Interface edits in an antibody Fv designed against a Streptomyces ANTAR domain-containing protein

Target sequence: MASPAQTGEAERLRQENAQLHRALDSRAVIDQARGMIMALAPCSSGAAWHVLVDVSQHANVKLRDVAHAMVSAGAGQPMPPELQDHLRRAFLRRRSAR

Starting Fv: VH: QVQLQESGPGLVKPSETLSLTCTVSGFSFSLYSIHWVRQAPGKGLEWLGVILHFGITDYNTPFTSRLTISVDTSKNQFSLKLSSVTAADTAVYYCARFSNINGPHWGQGTLVTVSS VL: EIVLTQSPDFQSVTPKEKVTITCRASQSVEKYLHWYQQKPDQSPKLLIKHASTLESGIPSRFSGSGSGTDFTLTINSLEAEDAATYYCQQLKDMYVTFGQGTKLEIK

Structure prediction before any mutation:
């Protein structure tokens, strides 16, 4: 029978494990979205990152959710019109800065 | 396997509009971009512009006033229109897919001659 | 605008010789530089991607080096079939530019 201290440690470890899995999943989808932008534009890995961050900041949407919308669009799901517009504006800002 | 095929008239009269179509097949992604590149006889490769699947475009500076690139996503067809052509616009025109992840894909090219 | 300048414009070479072609970028393109071979009446064919990665199916006598602004394509033992025009291309920021080309002929 686990002691109260051992039960508390097990709960903490489960919470840490869940947080680590969520972080790994978020990084994976963000990396996929960066690769899609590198192929789409095409552009450097750094430029692809800046496009994702630009969209996230201007749309006030978490970076993971922007990346998920990109990956889903590659699988045939329509991208939400607001995010598509922010993506267009992000590309236009990059072209203007060159 | 991705394939690109240019099509259009081989002869265009001066001052008229050059109009080409690029048909894309064999792609497995719904997001992509198509570039147009031309090559005058005996000359080098000249980038004209790009269009993304969403219709976002960027044109090489000398062509911004004359060039229109568009897409019909329902047909996987891309169009190039170059207005007010002269003999200097005689070239082989390519559509191409460039990528920093995948290898490039080029169409076979189509010769357009601008002549009376 | 990123301008790519190749050297030489033209070279007549003997089979089995080593050939070096350079490409200089007006600003850093990092590693996002590619090399193409083009024979008459053909579309350009990719040889080297990302400055130094040999494309699948390309003979190992071809190699690429460099990063930033200075890049080199090398053909270590030229063969007759290597007579062609060679172009560098940059893909750093959506805006694509090509070098002016280097024509190689066999003596």
């Amino acid at each position: 029978m686990a002691s109260p201290a051992q039960t508390g440690e097990a709960e903490r470890l489960r919470q840490e494990n869940a947080q680590l899995h969520r972080a790994l999943d978020s990084r994976a989808v963000i990396d996929q979205a960066r690769g899609m932008i590198m192929a789409l534009a095409p552009c450097s890995s750094g430029a692809a990152w800046h496009v994702l961050v630009d969209v996230s900041q201007h749309a006030n949407v978490k970076l993971r959710d922007v990346a998920h919308a990109m990956v889903s669009a590659g699988a045939g799901q329509p991208m939400p019109p607001e995010l598509q517009d922010h993506l267009r504006r992000a590309f236009l800002r990059r072209r203007s800065a060159r | 396997q991705v394939q690109l095929q240019e099509s259009g008239p081989g002869l265009v009269k001066p001052s008229e509009t050059l109009s080409l179509t690029c048909t894309v097949s064999g792609f497995s992604f719904s997001l992509y971009s198509i570039h147009w590149v031309r090559q005058a006889p005996g000359k080098g490769l000249e980038w004209l512009g790009v269009i993304l699947h969403f219709g976002i475009t960027d044109y090489n500076t000398p062509f911004t006033s004359r060039l229109t690139i568009s897409v019909d996503t329902s047909k996987n067809q891309f169009s190039l229109k170059l207005s007010s052509v002269t003999a200097a616009d005689t070239a082989v025109y390519y559509c191409a897919r460039f990528s920093n992840i995948n290898g490039p894909h080029w169409g076979q090219g189509t010769l357009v001659t601008v002549s009376s | 605008e990123i301008v790519l300048t190749q050297s030489p414009d033209f070279q007549s070479v003997t089979p089995k010789e080593k050939v070096t072609i350079t490409c200089r970028a007006s600003q850093s393109v990092e590693k996002y530089l590619h090399w193409y071979q083009q024979k008459p009446d053909q579309s350009p064919k990719l040889l080297i991607k990302h400055a130094s990665t040999l494309e699948s199916g390309i003979p190992s006598r071809f190699s690429g080096s460099g990063s930033g602004t200075d890049f080199t394509l090398t053909i270590n033992s030229l063969e007759a079939e290597d007579a062609a025009t060679y172009y560098c291309q940059q893909l750093k920021d959506m805006y694509v530019t090509f070098g002016q080309g280097t024509k190689l002929e066999i003596k």

The site on the ANTAR protein centred on a helix end and the following loop, Met38 to Ser45, beside a helical face bearing Leu87, Phe91 and several arginines. Binder residues are marked HC (heavy chain) or LC (light chain), and unmarked residues are the target's. Numbering is sequential along each chain. All structures were computed, so every effect on binding is a prediction rather than a measurement. Each trial was built on and compared with the running best, initially the starting Fv.

Trial 1. What HC Y32F did, basically, was leave predicted binding about as it was. Either ring only grazed Leu40, suggesting that the hydroxyl contributed little. The edit was not kept.

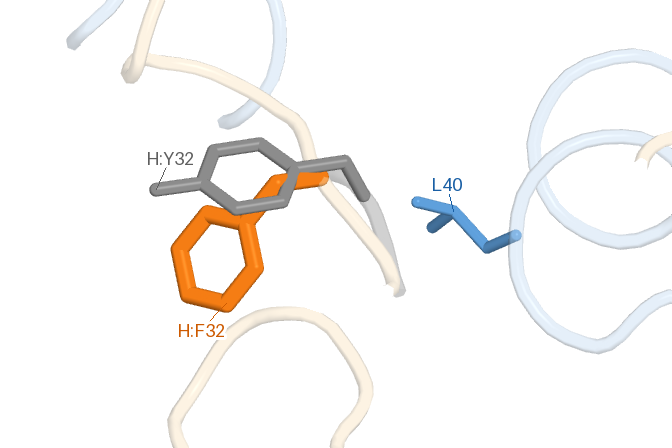
HC Y32F near Leu40, with the old side chain gray, the new one orange and the target blue. Throughout, dashed lines are the polar contacts of just the one model drawn; some don't hold up in repeat predictions, and the text doesn't count them.

Trial 2. For this binder, HC S33H, I56L and I101V hindered predicted binding and were dropped. HC Ser33 had hydrogen-bonded to the Leu40 backbone, HC Ile56 had touched Arg88, and HC Ile101 had covered Met38 and Ala39. The variant could not be placed reliably, leaving the cause unresolved.

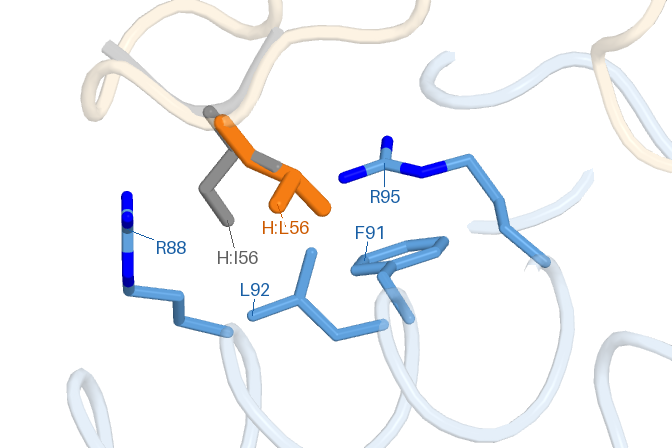
HC I56L, overlaid on the earlier design's pose, with Arg88, Phe91 and Arg95.

Trial 3. Against the target, HC S33W, F98S and N100E made for a far worse predicted binder, which was discarded. HC Ser33 and HC Asn100 had bonded to the backbones of Leu40 and Cys43, while HC Phe98 made little contact. Larger replacements for the first two may not have fitted, but the modelled pose was too uncertain to tell.

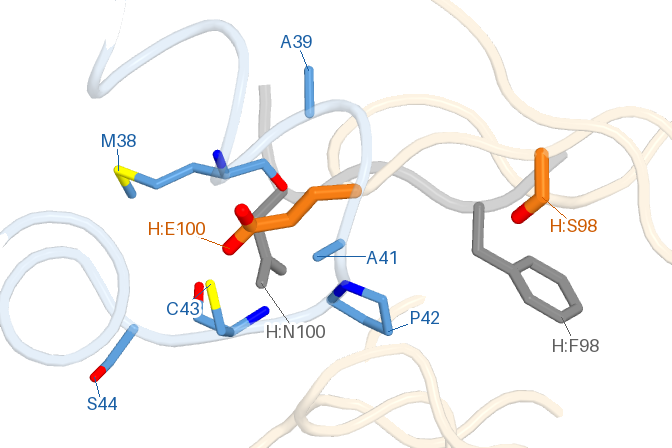
HC N100E and F98S with Ala39, Pro42 and Cys43.

Trial 4. HC S30T basically left predicted binding unchanged and was not adopted. Threonine, which also carries a hydroxyl, preserved serine's hydrogen bond to the Ala73 backbone.

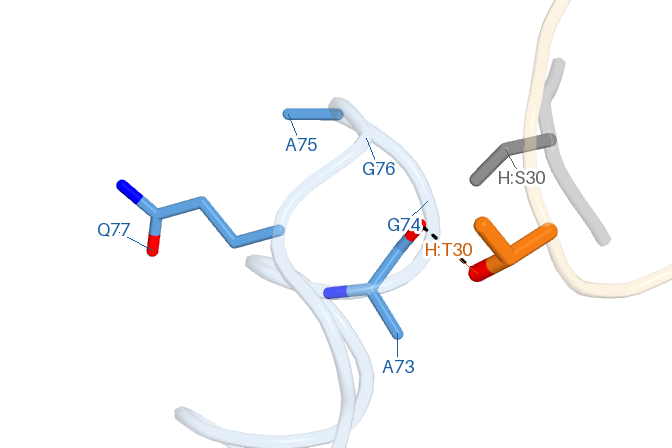
HC S30T beside Ala73 and Gly74.

Trial 5. For this binder, HC H53S with LC K92N and Y95P greatly helped predicted binding, giving a new running best. The new residues scarcely met the target, and the LC Lys92 backbone bond to Ser44 and LC Tyr95 contact with Arg98 disappeared. Elsewhere, HC Leu31 gained contact with Gly74, HC His35 with Pro42 and HC Ile56 with Phe91. The benefit may have been indirect and could not be assigned to one edit.

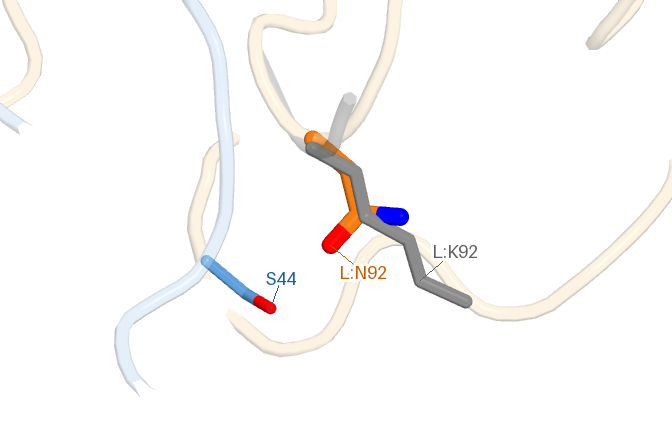
LC K92N beside Ser44.

Trial 6. Against the target, HC L52M made for a better predicted binder and was carried forward. Leucine had rested on Leu40, whereas methionine also reached Ala41, perhaps because its longer, unbranched chain followed this nonpolar surface more closely. The HC Asp58 salt bridge moved from Arg95 to Arg98.

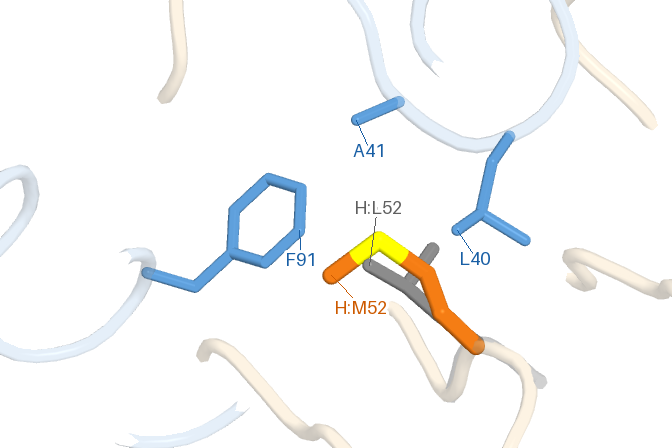
HC L52M with Leu40, Ala41 and Phe91.

Trial 7. What HC F54G did was sharply reduce predicted binding. The ring had lain against Met79, Gln84 and Leu87, a surface that glycine presumably left uncovered. Phenylalanine was retained.

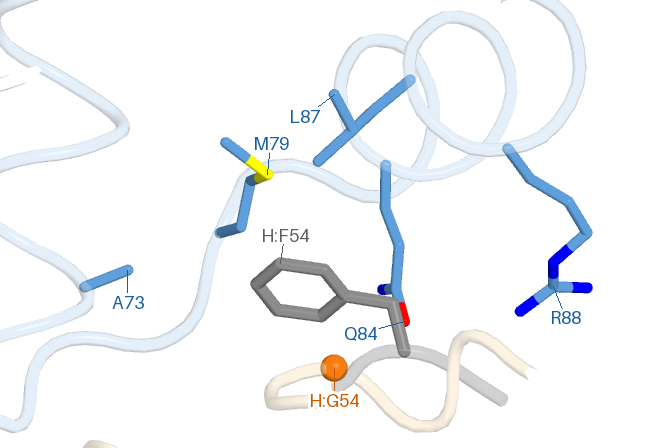
HC F54G with Met79, Gln84 and Leu87.

Trial 8. For this binder, LC V96W severely hindered predicted binding and was rejected. Both residues contacted Pro42, but with tryptophan the pose shifted, separating HC His35 from Pro42 and HC Leu31 from Ala73 and Gly74. The indole was probably too bulky for the original arrangement.

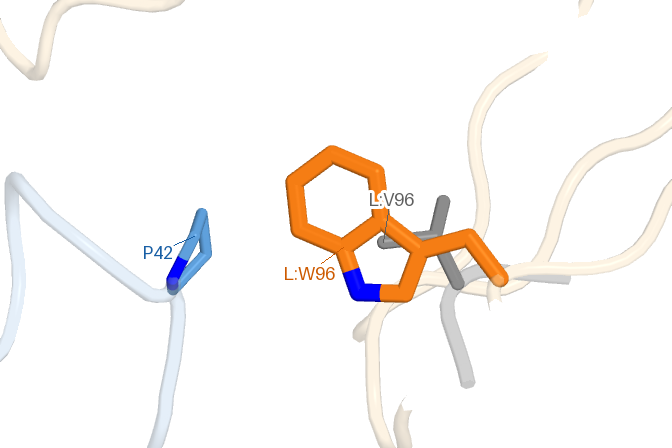
LC V96W beside Pro42.

Trial 9. HC M52I and S99N with LC N92V made for a worse predicted binder and were not kept. HC Ile52 still touched Leu40 and Ala41, while HC Asn99 and LC Val92 turned marginal contacts into packing against Ala39 and Ser44, respectively. These contacts did not explain the decline.

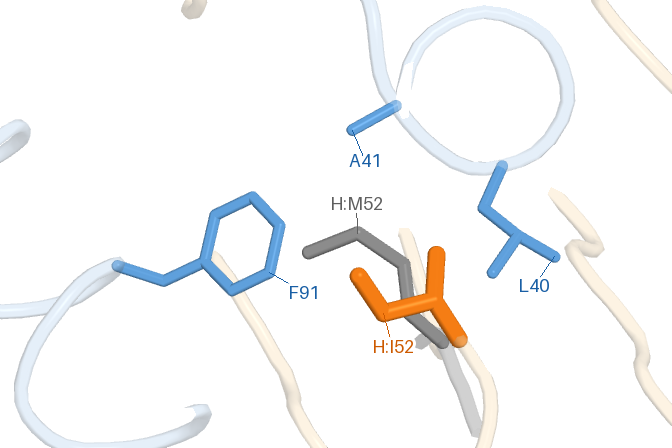
HC M52I with Leu40, Ala41 and Phe91.

Trial 10. What LC P95W did was greatly reduce predicted binding, so proline stayed. Contact moved from Arg98 to Arg95, and HC Leu31 lost Ala73 and Gly74. Replacing a compact, rigid residue with a large aromatic may have disturbed how the Fv sat.

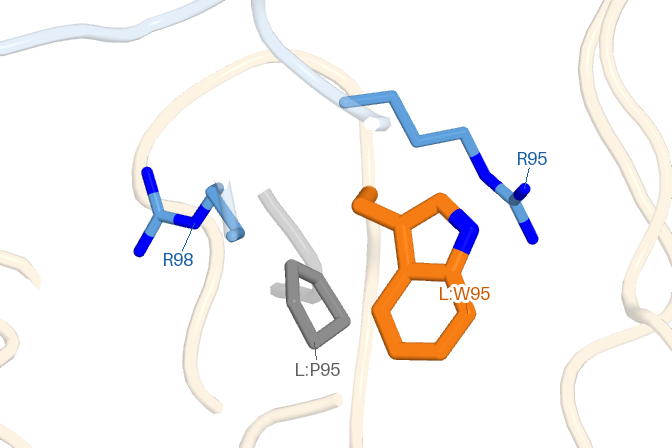
LC P95W with Arg95 and Arg98.

Trial 11. For this binder, HC D58E and N100D with LC Y32W strongly hindered predicted binding and were dropped. HC Glu58 preserved the Arg98 salt bridge, but HC Asp100 lost the bond to the Cys43 backbone, and LC Trp32 kept Met38 while losing Ser44 and the Ser45 bond. Removing the amide and hydroxyl groups plausibly mattered, although neither change was tested alone.

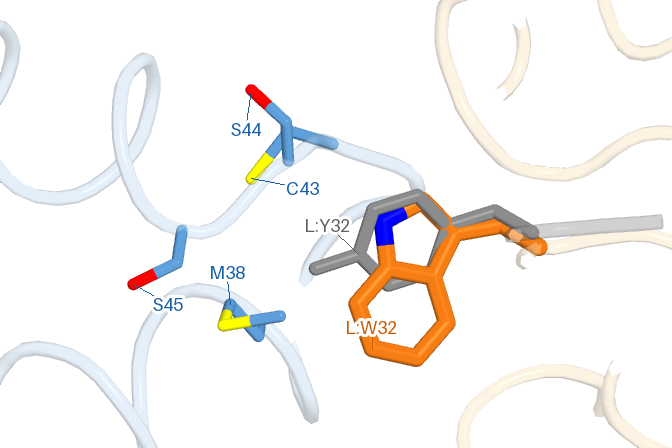
LC Y32W with Met38, Ser44 and Ser45.

Trial 12. Against the target, HC F54T and I101N with LC Y32S made for a worse predicted binder, which was set aside. None of the small polar replacements held a stable contact. Lost packing around Leu87 and Met38, along with the lost Ser45 bond, probably contributed.

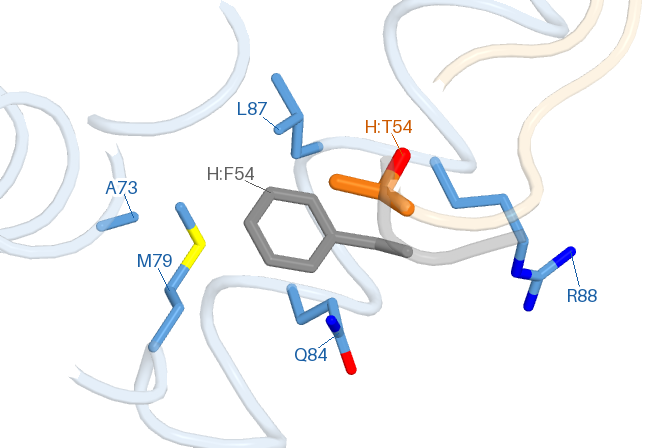
HC F54T with Met79, Gln84 and Leu87.

Trial 13. What HC Y32F, S33G and S99N did, together with LC M94L, was boost predicted binding, and all four entered the running best. HC Asn99 packed against Ala39 and bonded to its backbone, where serine had only brushed it. HC Gly33 gave up the Leu40 bond, HC Phe32 remained peripheral, and LC Leu94 kept methionine's contacts with Pro42 and Arg98. The Ala39 bond may have helped, but HC S99N was also present in trial 9, without that bond, and was never isolated.

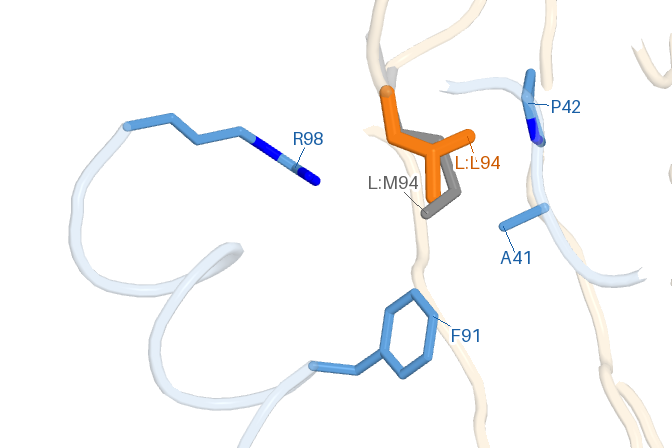
LC M94L with Pro42, Phe91 and Arg98.

Trial 14. For this binder, LC L91W hindered predicted binding and was not adopted. Tryptophan still met Pro42 but lost leucine's main-chain hydrogen bond with Cys43, possibly because the larger ring held the backbones apart.

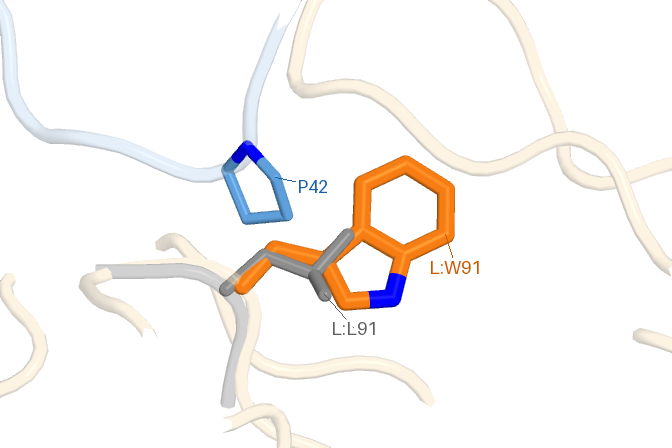
LC L91W beside Pro42.

Trial 15. HC S30Y with LC Y32L and L94W made for a far worse predicted binder and were discarded. HC Tyr30 bonded to Gly76 instead of Gly74, and LC Leu32 lost Met38 and Ser45. LC Trp94 spread onto Ala41 and Phe91, while HC Met52 lost Phe91 and HC Asn99 lost its Ala39 bond. The added aromatic contacts apparently did not offset these losses.

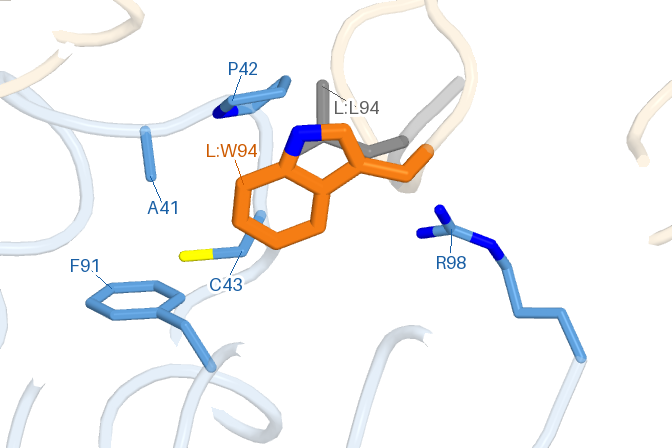
LC L94W with Ala41, Pro42, Phe91 and Arg98.

Trial 16. What HC G33S and M52I did, along with LC N92V, was sharply reduce predicted binding, and none was kept. HC Ser33 regained the Leu40 bond, but HC Ile52 fell short of Phe91 and LC Val92 lost the main-chain bond with Ser44. The latter two edits also occurred in trial 9, suggesting that at least one of these β-branched residues fitted poorly.

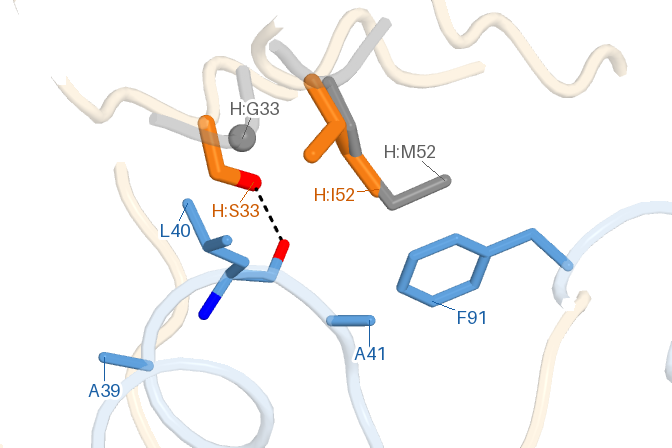
HC M52I and G33S with Leu40, Ala41 and Phe91.

The overall best design came from trial 13 and was predicted to bind far better than the start. It carried HC Y32F, S33G, L52M, H53S and S99N, and LC K92N, M94L and Y95P.

Final Fv: VH: QVQLQESGPGLVKPSETLSLTCTVSGFSFSLFGIHWVRQAPGKGLEWLGVIMSFGITDYNTPFTSRLTISVDTSKNQFSLKLSSVTAADTAVYYCARFNNINGPHWGQGTLVTVSS VL: EIVLTQSPDFQSVTPKEKVTITCRASQSVEKYLHWYQQKPDQSPKLLIKHASTLESGIPSRFSGSGSGTDFTLTINSLEAEDAATYYCQQLNDLPVTFGQGTKLEIK

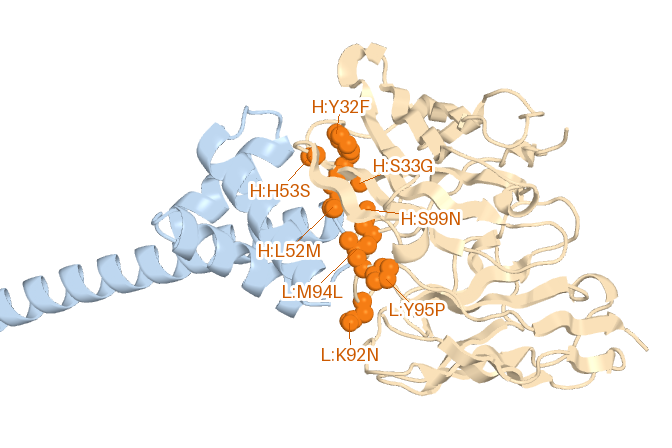
The final complex, with the target pale blue, the binder pale orange and side chains differing from the start as orange spheres.

For this target, the predictions favored moderately sized aliphatic residues around Pro42 (LC Leu91, LC Leu94 and LC Val96), flanked by hydrogen bonds to the target backbone: HC Asn99 to Ala39, HC Asn100 to Cys43, LC Asn92 to Ser44 and LC Tyr32 to Ser45. On the helices they favored hydrophobic cover, with the clearest evidence for flexible HC Met52 across Leu40, Ala41 and Phe91, and aromatic HC Phe54 against Met79, Gln84 and Leu87. HC Leu31, HC Ile56 and HC Ile101 extended that cover, while acidic HC Asp58 and LC Asp93 paired with Arg98 and Arg94, although none of these was tested alone.

The predictions disfavored tryptophan at LC 91, 95 or 96 and removal of the HC 54 ring. On the weaker evidence of combined edits, they also disfavored replacing LC Tyr32 or HC Ile101, placing an acid at HC 100, and pairing HC Ile52 with LC Val92.